# Mutating a nanobody against an IS200/IS605 family transposase

Target, a bacterial IS200/IS605 family transposase: MAGHVYHELFVHLVWHTKQSEPMLAGELEPQVHDYLRRRCQMAKGLYIHAIDGTPTHVHLALNYEPWWAVSEIVKDLKGACSHDINAIAGQKVLEWQRGFGAVSFGKGNLGVVRKYIVSQKQHHAKGMLHERLERIAFDEENDGKELGQRTADTDAAGDSV

Starting nanobody, numbered sequentially along the chain: QVQLQESGGGLVQPGGSLRLSCTASESLSSFIVMGWYRQISGKERELVARILSFSGKTDYSDSVKGRFTITRDNTKNTVYLQMNSLKRGDTAVYYCNAKGLPGVKAEQIWGQGTQVTVSS

Folding the sequences together gives this model.
């Protein structure tokens, strides 16, 4: 179906744990990644290509059908993940920081974006701050390919998502 | 098709000890929480003890605090319940329970149960 109509809606998503505390430590991190991957696989119109991160944040690369709003994708993933994990644990063990980073990219850059995602632990040992800072570092690694940083910064996204 | 296999139940005198074992057919890291429940005859199944897979943090019912200890061994995919200072009121069928992520794995899995009888 997708091969008949040109919909190249690829996005890199990033969000942090509350105050960037290392809540995704130990065995919780791979369980969160597995949860998010599977939720994308079960959702209609989401096609995950990579997920990785550090104890303080998560990166995803996915493409999506045009009837999704990016903010709705992020809201669904963050909200369902923290809700389900906390309910099963019987206490609050995971809380996300408000806001997210979203940078669209062309299909031809998927390989580069995936490589960046799976190298997260190598790039920064700790103290990752914002999607913006990491996206700037990604652009430098990509020799000046600009990503849509402005949409995340100008939205005051921390207010709604 | 995840399965939990319990063992270690039996007959014991008041004040005695037993250790229950629950072995999962998968890595314990596949679950968020594992624990032990019991069903005393004529009553509803109740929580005894649980352990979070990612932190090892434990939680106990008031009736067993200080007497029972839940532990895990990730290399053996096994959760244990050490039961000390057993009382006649601890007589029950003990069930192992595991809870995992919804949507991609059985949300809740029970073992078949093992009988613990405290009697002189």
């Amino acid at each position: 179906m997708a091969g008949h109509v040109y919909h190249e809606l690829f996005v890199h998503l990033v969000w942090h744990t509350k105050q960037s505390e290392p809540m995704l430590a130990g065995e919780l991190e791979p369980q969160v990644h597995d949860y998010l991957r599977r939720r994308c696989q079960m959702a209609k119109g989401l096609y995950i290509h990579a997920i990785d991160g550090t104890p303080t944040h998560v990166h995803l690369a996915l493409n999506y059908e045009p009837w999704w709003a990016v903010s709705e994708i992020v809201k669904d993933l963050k909200g369902a993940c923290s809700h389900d994990i906390n309910a099963i644990a019987g206490q609050k063990v995971l809380e996300w920081q408000r806001g997210f980073g979203a940078v669209s990219f062309g299909k031809g850059n998927l390989g580069v974006v995936r490589k960046y995602i799976v190298s997260q632990k190598q790039h920064h040992a700790k103290g990752m701050l914002h999607e913006r800072l990491e996206r700037i570092a990604f652009d430098e690694e990509n020799d000046g390919k600009e990503l849509g940083q402005r949409t995340a910064d100008t939205d005051a996204a921390g207010d709604s998502v | 098709q995840v399965q939990l296999q319990e063992s270690g139940g039996g007959l014991v005198q008041p004040g005695g000890s037993l250790r229950l074992s629950c072995t999962a057919s998968e890595s314990l890291s596949s679950f968020i929480v594992m624990g032990w429940y019991r069903q005393i005859s004529g009553k509803e199944r109740e929580l005894v003890a649980r352990i979070l897979s990612f932190s090892g943090k434990t939680d106990y019912s008031d009736s067993v605090k200080g007497r029972f200890t839940i532990t895990r061994d990730n290399t053996k995919n096994t959760v244990y319940l050490q039961m000390n200072s057993l009382k006649r009121g601890d007589t029950a069928v003990y069930y192992c329970n595991a809870k995992g992520l919804p949507g991609v794995k059985a949300e809740q899995i029970w073992g078949q149960g093992t009988q613990v009888t405290v009697s002189s």

All structures and binding effects described here are computed predictions, not measurements.

## 1. L52D

Carrying L52D, the binder is predicted to bind far worse than the starting design, our initial template. Leu52 in CDR2 packs against the target's Ala89, whereas the aspartate variant cannot be placed reliably. Burying a charge against a methyl group is probably costly.

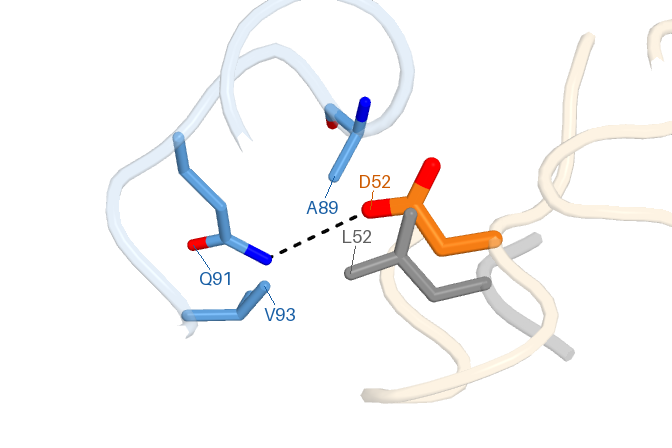
L52D near target Ala89, Gln91 and Val93, with the old side chain gray, the new one orange and target residues blue. Here and below, any dashes link polar atoms that lie close in one sampled model; only those that persist from model to model count as bonds in the text.

## 2. S53D+V104I

Introducing S53D+V104I sharply lowers predicted affinity. In the template, Ser53 in CDR2 grazes target Glu27 and Gln31, and Val104 in CDR3 rests against target Arg38. The variant has no dependable binding mode. Aspartate might repel Glu27, or isoleucine might crowd Arg38.

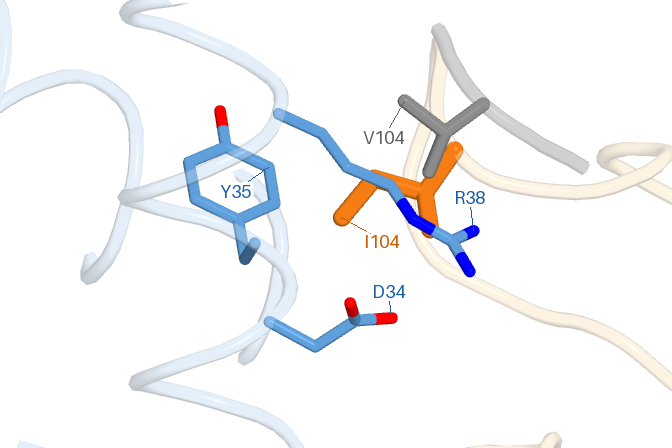
V104I laid onto the earlier design's pose, with target Asp34, Tyr35 and Arg38.

## 3. I32K+P102T

With I32K+P102T in place, the binder underperforms the template in the model. Ile32 in CDR1 ordinarily contacts target Ile88 and Ala89, and Pro102 in CDR3 lies against target Asp84. The variant's placement is uncertain. Lysine seems ill suited to that nonpolar patch, but its effect is not isolated.

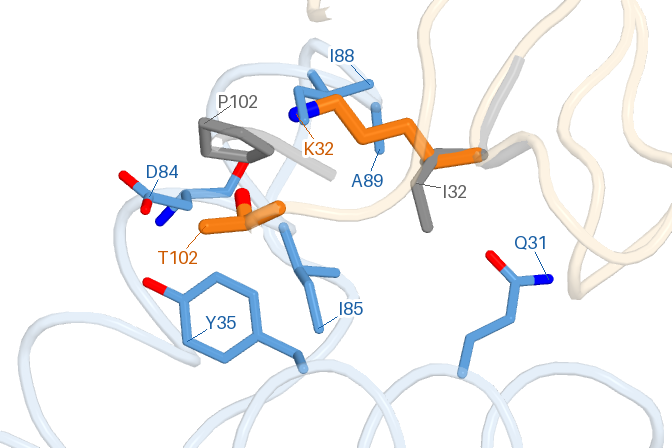
I32K+P102T laid onto the earlier design's pose, with target Gln31, Tyr35, Asp84, Ile85, Ile88 and Ala89.

## 4. S30T+L52Y

When S30T+L52Y is introduced, predicted binding declines steeply, and no trustworthy complex emerges. Ser30 in CDR1 only brushes target Gln31, so losing Leu52's fit against target Ala89 is the likelier cause.

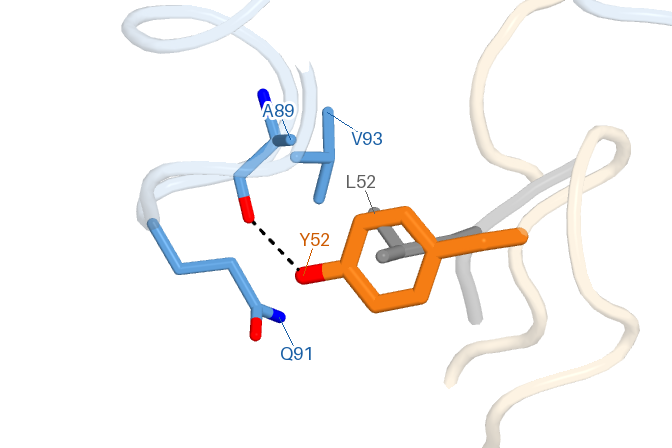
L52Y with target Ala89, Gln91 and Val93.

## 5. S53L

The predicted outcome of S53L is an improvement, making this variant the template. Ser53 lightly touches target Glu27 and Gln31, while leucine makes no lasting target contact. The contacts do not explain the gain, though leucine may help shape CDR2.

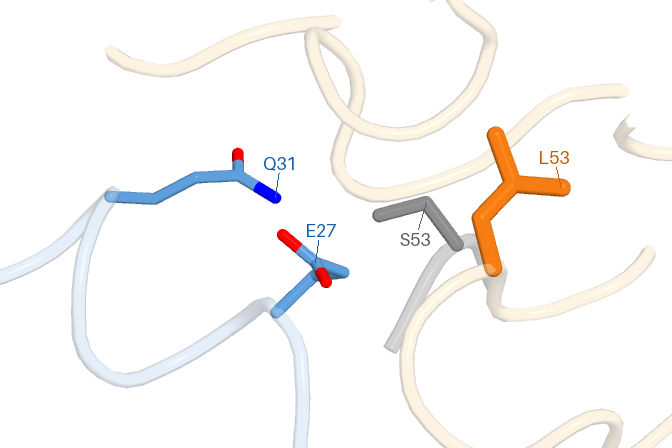
S53L with target Glu27 and Gln31.

## 6. L52F+K99R

Carrying L52F+K99R, the binder is expected to bind far worse than the template. Leu52 sits against target Ala89, and Lys99 in CDR3 skims target Ile88. With both replaced, the model finds no convincing arrangement. A rigid ring may not fit at position 52, although arginine could also contribute.

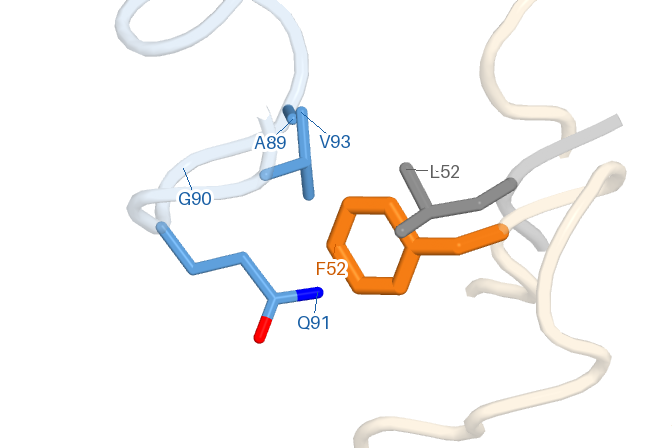
L52F with target Ala89, Gly90, Gln91 and Val93.

## 7. S30E+M34V

Introducing S30E+M34V raises predicted affinity, and both CDR1 mutations join the template. Glu30 grazes target Gln31 as serine does, and neither residue at position 34 steadily contacts the target.

Elsewhere, the backbone hydrogen bond to target Arg38 passes from binder Gly103 to Pro102. Binder Ser29 stops packing against target Glu27, and binder Arg50 loses its hydrogen bond to the backbone of target Ala89. These shifts do not clearly explain the gain, and neither mutation can be credited alone.

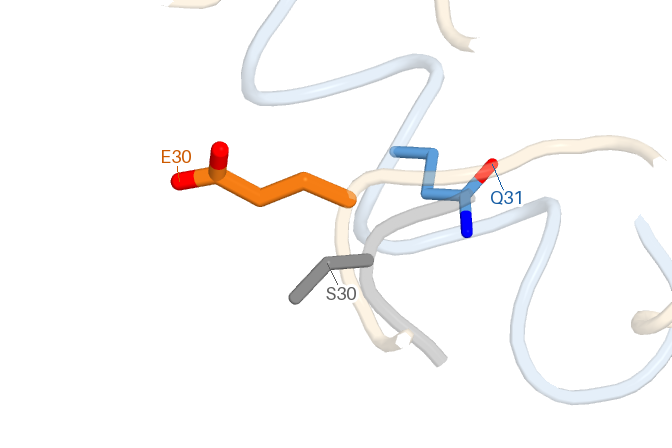
S30E with target Gln31.

## 8. L52Y

With L52Y in place, the binder falls far below the template in predicted binding. Leucine's contact with target Ala89 gives way to an unresolved binding mode. Tyrosine alone is therefore enough to cause a loss. Together with the aspartate and phenylalanine variants, this suggests a site that needs a nonpolar side chain of moderate size.

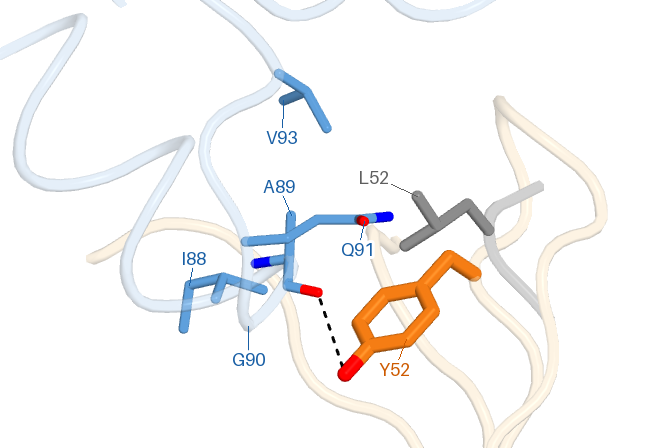
L52Y with target Ile88, Ala89, Gly90, Gln91 and Val93.

## 9. S29H

When S29H is introduced, predicted binding holds steady, and the template is unchanged. This CDR1 position hydrogen-bonds to target Gln31 through its backbone, which histidine does just as serine does.

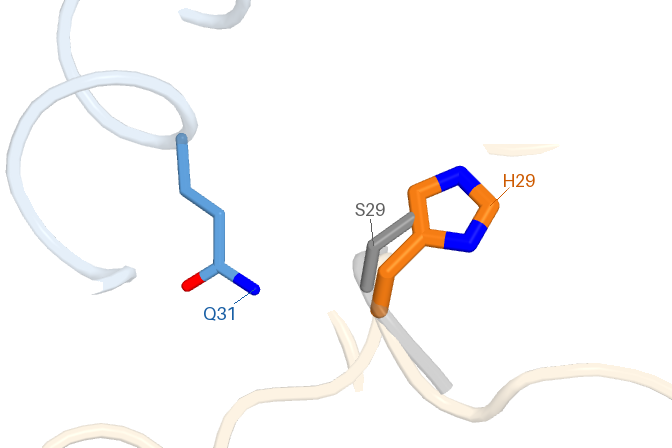
S29H with target Gln31.

## 10. R50E+G100F

The computed outcome of R50E+G100F is a large loss, with no reliable placement on the target. In the template, Arg50 in CDR2 lies at the edge of target Ala89 and Gly90, and Gly100 in CDR3 brushes target Ile88. Glutamate may be unwelcome near backbone carbonyls, or phenylalanine may need room that the loop lacks.

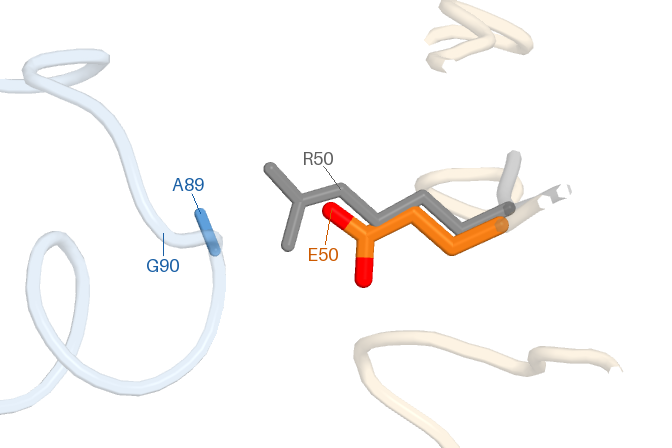
R50E with target Ala89 and Gly90.

## 11. L101F

Carrying L101F, the binder is predicted to bind far worse than the template. Leu101 in CDR3 nestles among target Gln31, Tyr35, Asp84, Ile85 and Ile88. Phenylalanine keeps these contacts except Gln31. Binder Ile32 gains contact with target Ile85, but binder Pro102 loses its backbone hydrogen bond to target Arg38. The ring probably fits less well and displaces the loop, so hydrophobicity alone seems insufficient.

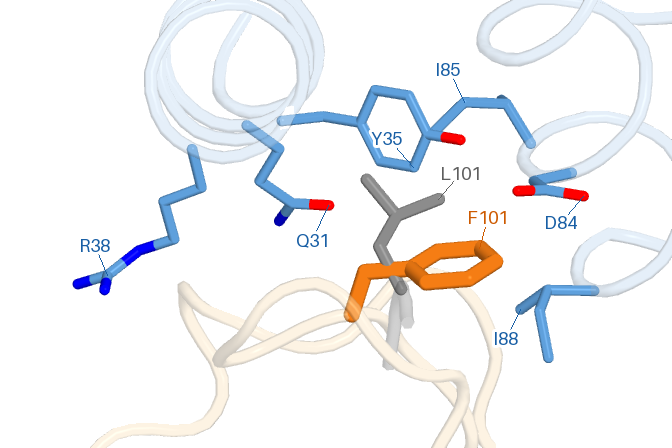
L101F with target Gln31, Tyr35, Arg38, Asp84, Ile85 and Ile88.

## 12. F31H+G103N

Introducing F31H+G103N greatly lowers modelled affinity. His31 in CDR1 preserves phenylalanine's backbone hydrogen bond to target Gln31. In CDR3, Gly103 skims target Arg38, whereas asparagine leans on target Met42. Binder Leu101 loses contact with target Asp84, and binder Pro102 loses its bond to Arg38. CDR3 may depend on glycine's flexibility, though Phe31 could equally be supporting CDR1.

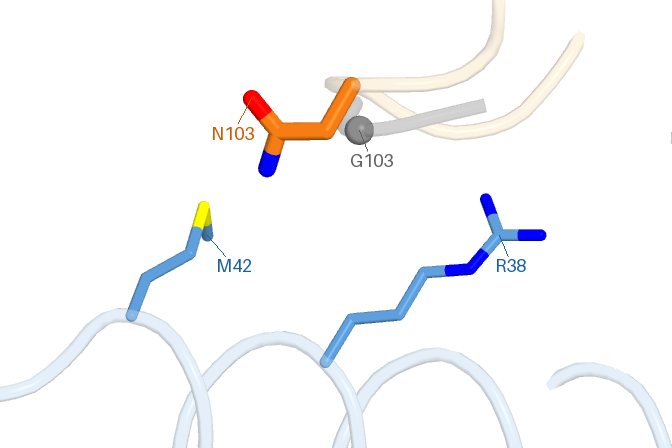
G103N with target Arg38 and Met42.

## 13. V33I+T58A

With V33I+T58A in place, the binder is predicted to outperform the template, and both mutations are kept. Val33 in CDR1 by now only grazes target Ile88, while the longer isoleucine packs against target Ala89. Position 58 in CDR2 has no persistent target contact before or after. Better nonpolar packing is a plausible explanation, but Ile33 is not tested alone.

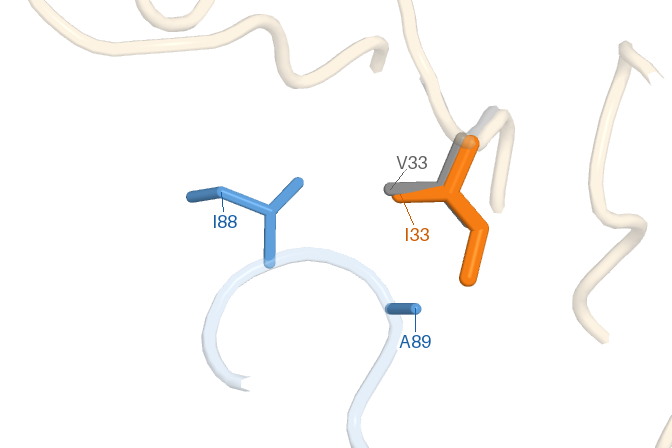
V33I with target Ile88 and Ala89.

## 14. P102D

When P102D is introduced, predicted binding improves, and the variant becomes the template. Pro102 contacts target Asp84 and hydrogen-bonds through its backbone to target Arg38, yet aspartate holds no steady target contact.

Binder Leu101 also lets go of target Gln31 and Asp84. Meanwhile, binder Ile32 gains packing against target Ala89, and binder Leu52 against target Gln91 and Val93. The benefit may come from the binder settling differently. Since the earlier variant containing Thr102 fares worse, removing proline is no guarantee of a gain.

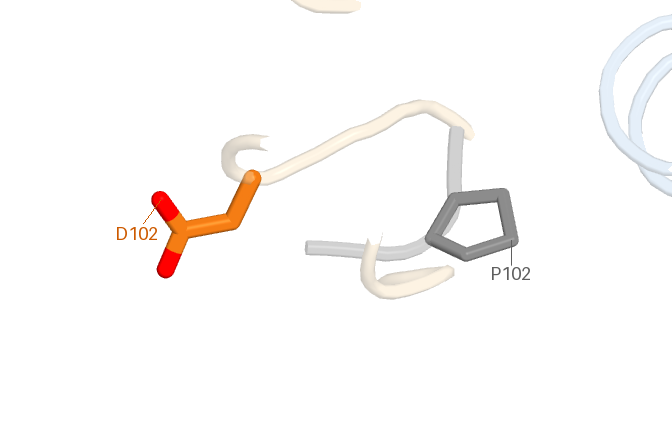
P102D with the old binder laid onto the new pose, where no target residue is close enough to be drawn.

## 15. S29T

The predicted outcome of S29T is essentially no change, so the template stays. Threonine retains the backbone hydrogen bond to target Gln31. A salt bridge between binder framework residue Arg72 and target Glu27 disappears without evident cost.

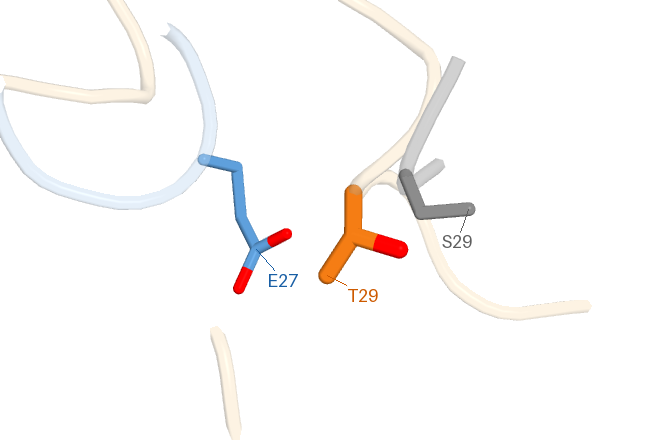
S29T with target Glu27.

## 16. R50H

Carrying R50H, the binder is expected to bind like the template, which keeps arginine. Arg50 now hydrogen-bonds to the backbone of target Gly90, while the shorter histidine merely brushes target Gln91. That bond appears dispensable.

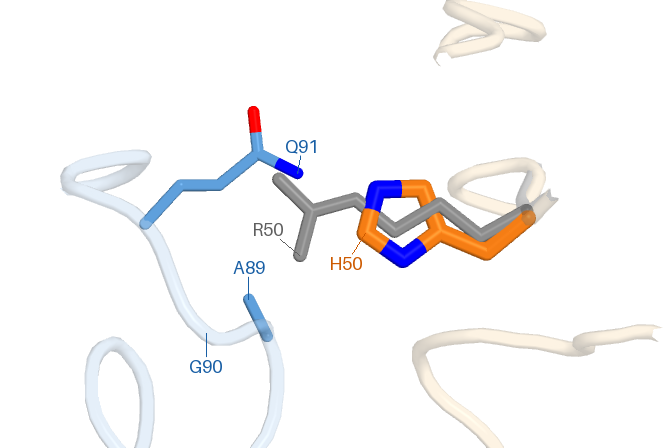
R50H with target Ala89, Gly90 and Gln91.

## 17. F54Y+A106M

Introducing F54Y+A106M leaves predicted affinity about the same, and neither mutation is adopted. Phe54 in CDR2 covers target Ala25, Glu27, Leu28 and Val93, while tyrosine keeps only Ala25 and Leu28. In CDR3, methionine contacts target Ile88 as Ala106 does. Both mutations may be neutral, or their effects may cancel.

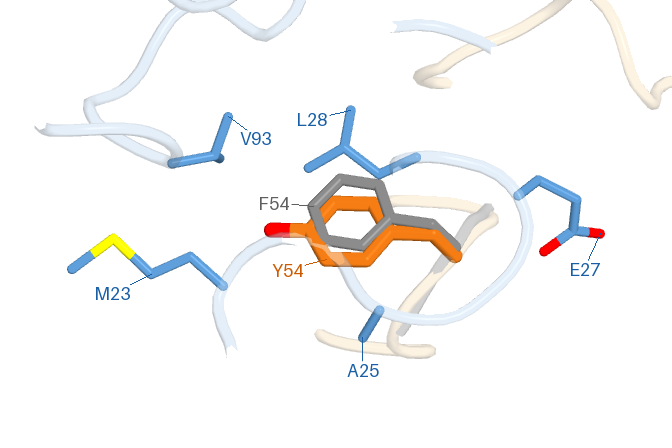
F54Y with target Met23, Ala25, Glu27, Leu28 and Val93.

## 18. S29R

With S29R in place, the binder matches the template in the model, and serine stays. Arginine, like histidine and threonine, preserves the backbone hydrogen bond to target Gln31, which probably explains this position's tolerance.

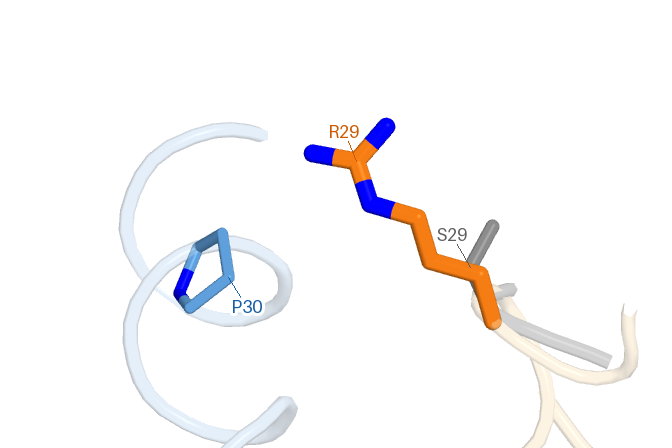
S29R with target Pro30.

## What this target wants from a binder

The best design is variant 14, carrying S30E+V33I+M34V+S53L+T58A+P102D. It is predicted to bind far better than the starting design, and its interface is modelled with confidence.

Final sequence: QVQLQESGGGLVQPGGSLRLSCTASESLSEFIIVGWYRQISGKERELVARILLFSGKADYSDSVKGRFTITRDNTKNTVYLQMNSLKRGDTAVYYCNAKGLDGVKAEQIWGQGTQVTVSS

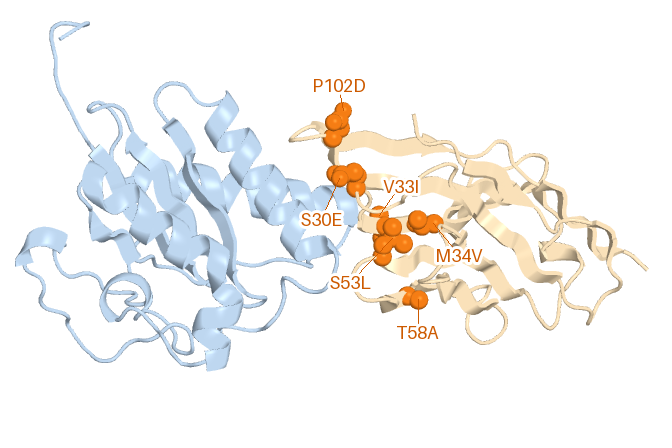
The final complex, with the target pale blue, the binder pale orange and side chains that differ from the start as orange spheres.

The predictions favor nonpolar, branched side chains against the target's helices. Binder Ile32, Ile33 and Leu101 together cover target Tyr35, Ile85, Ile88 and Ala89, with binder Ala106 also meeting Ile88. Binder Val104 lies against target Tyr35, Arg38, Arg39 and Met42. In CDR2, Leu52 contacts target Gln91 and Val93, and Phe54 provides an aromatic surface for the patch around target Leu28. The leucines at 52 and 101 have the clearest support.

Polar contacts include backbone hydrogen bonds from binder Ser29 and Phe31 to target Gln31, and a hydrogen bond from binder Lys57 to target Gln91. The bonds made by binder Arg50 and Arg72 seem less important, and position 29 accepts varied side chains. The predictions also favor Leu53 and Asp102, although neither steadily touches the target.

They argue against aspartate or tyrosine at binder position 52 and phenylalanine at 101. The pairs S53D+V104I, I32K+P102T, L52F+K99R, R50E+G100F and F31H+G103N are also best avoided, though which member of each causes the predicted loss remains unresolved.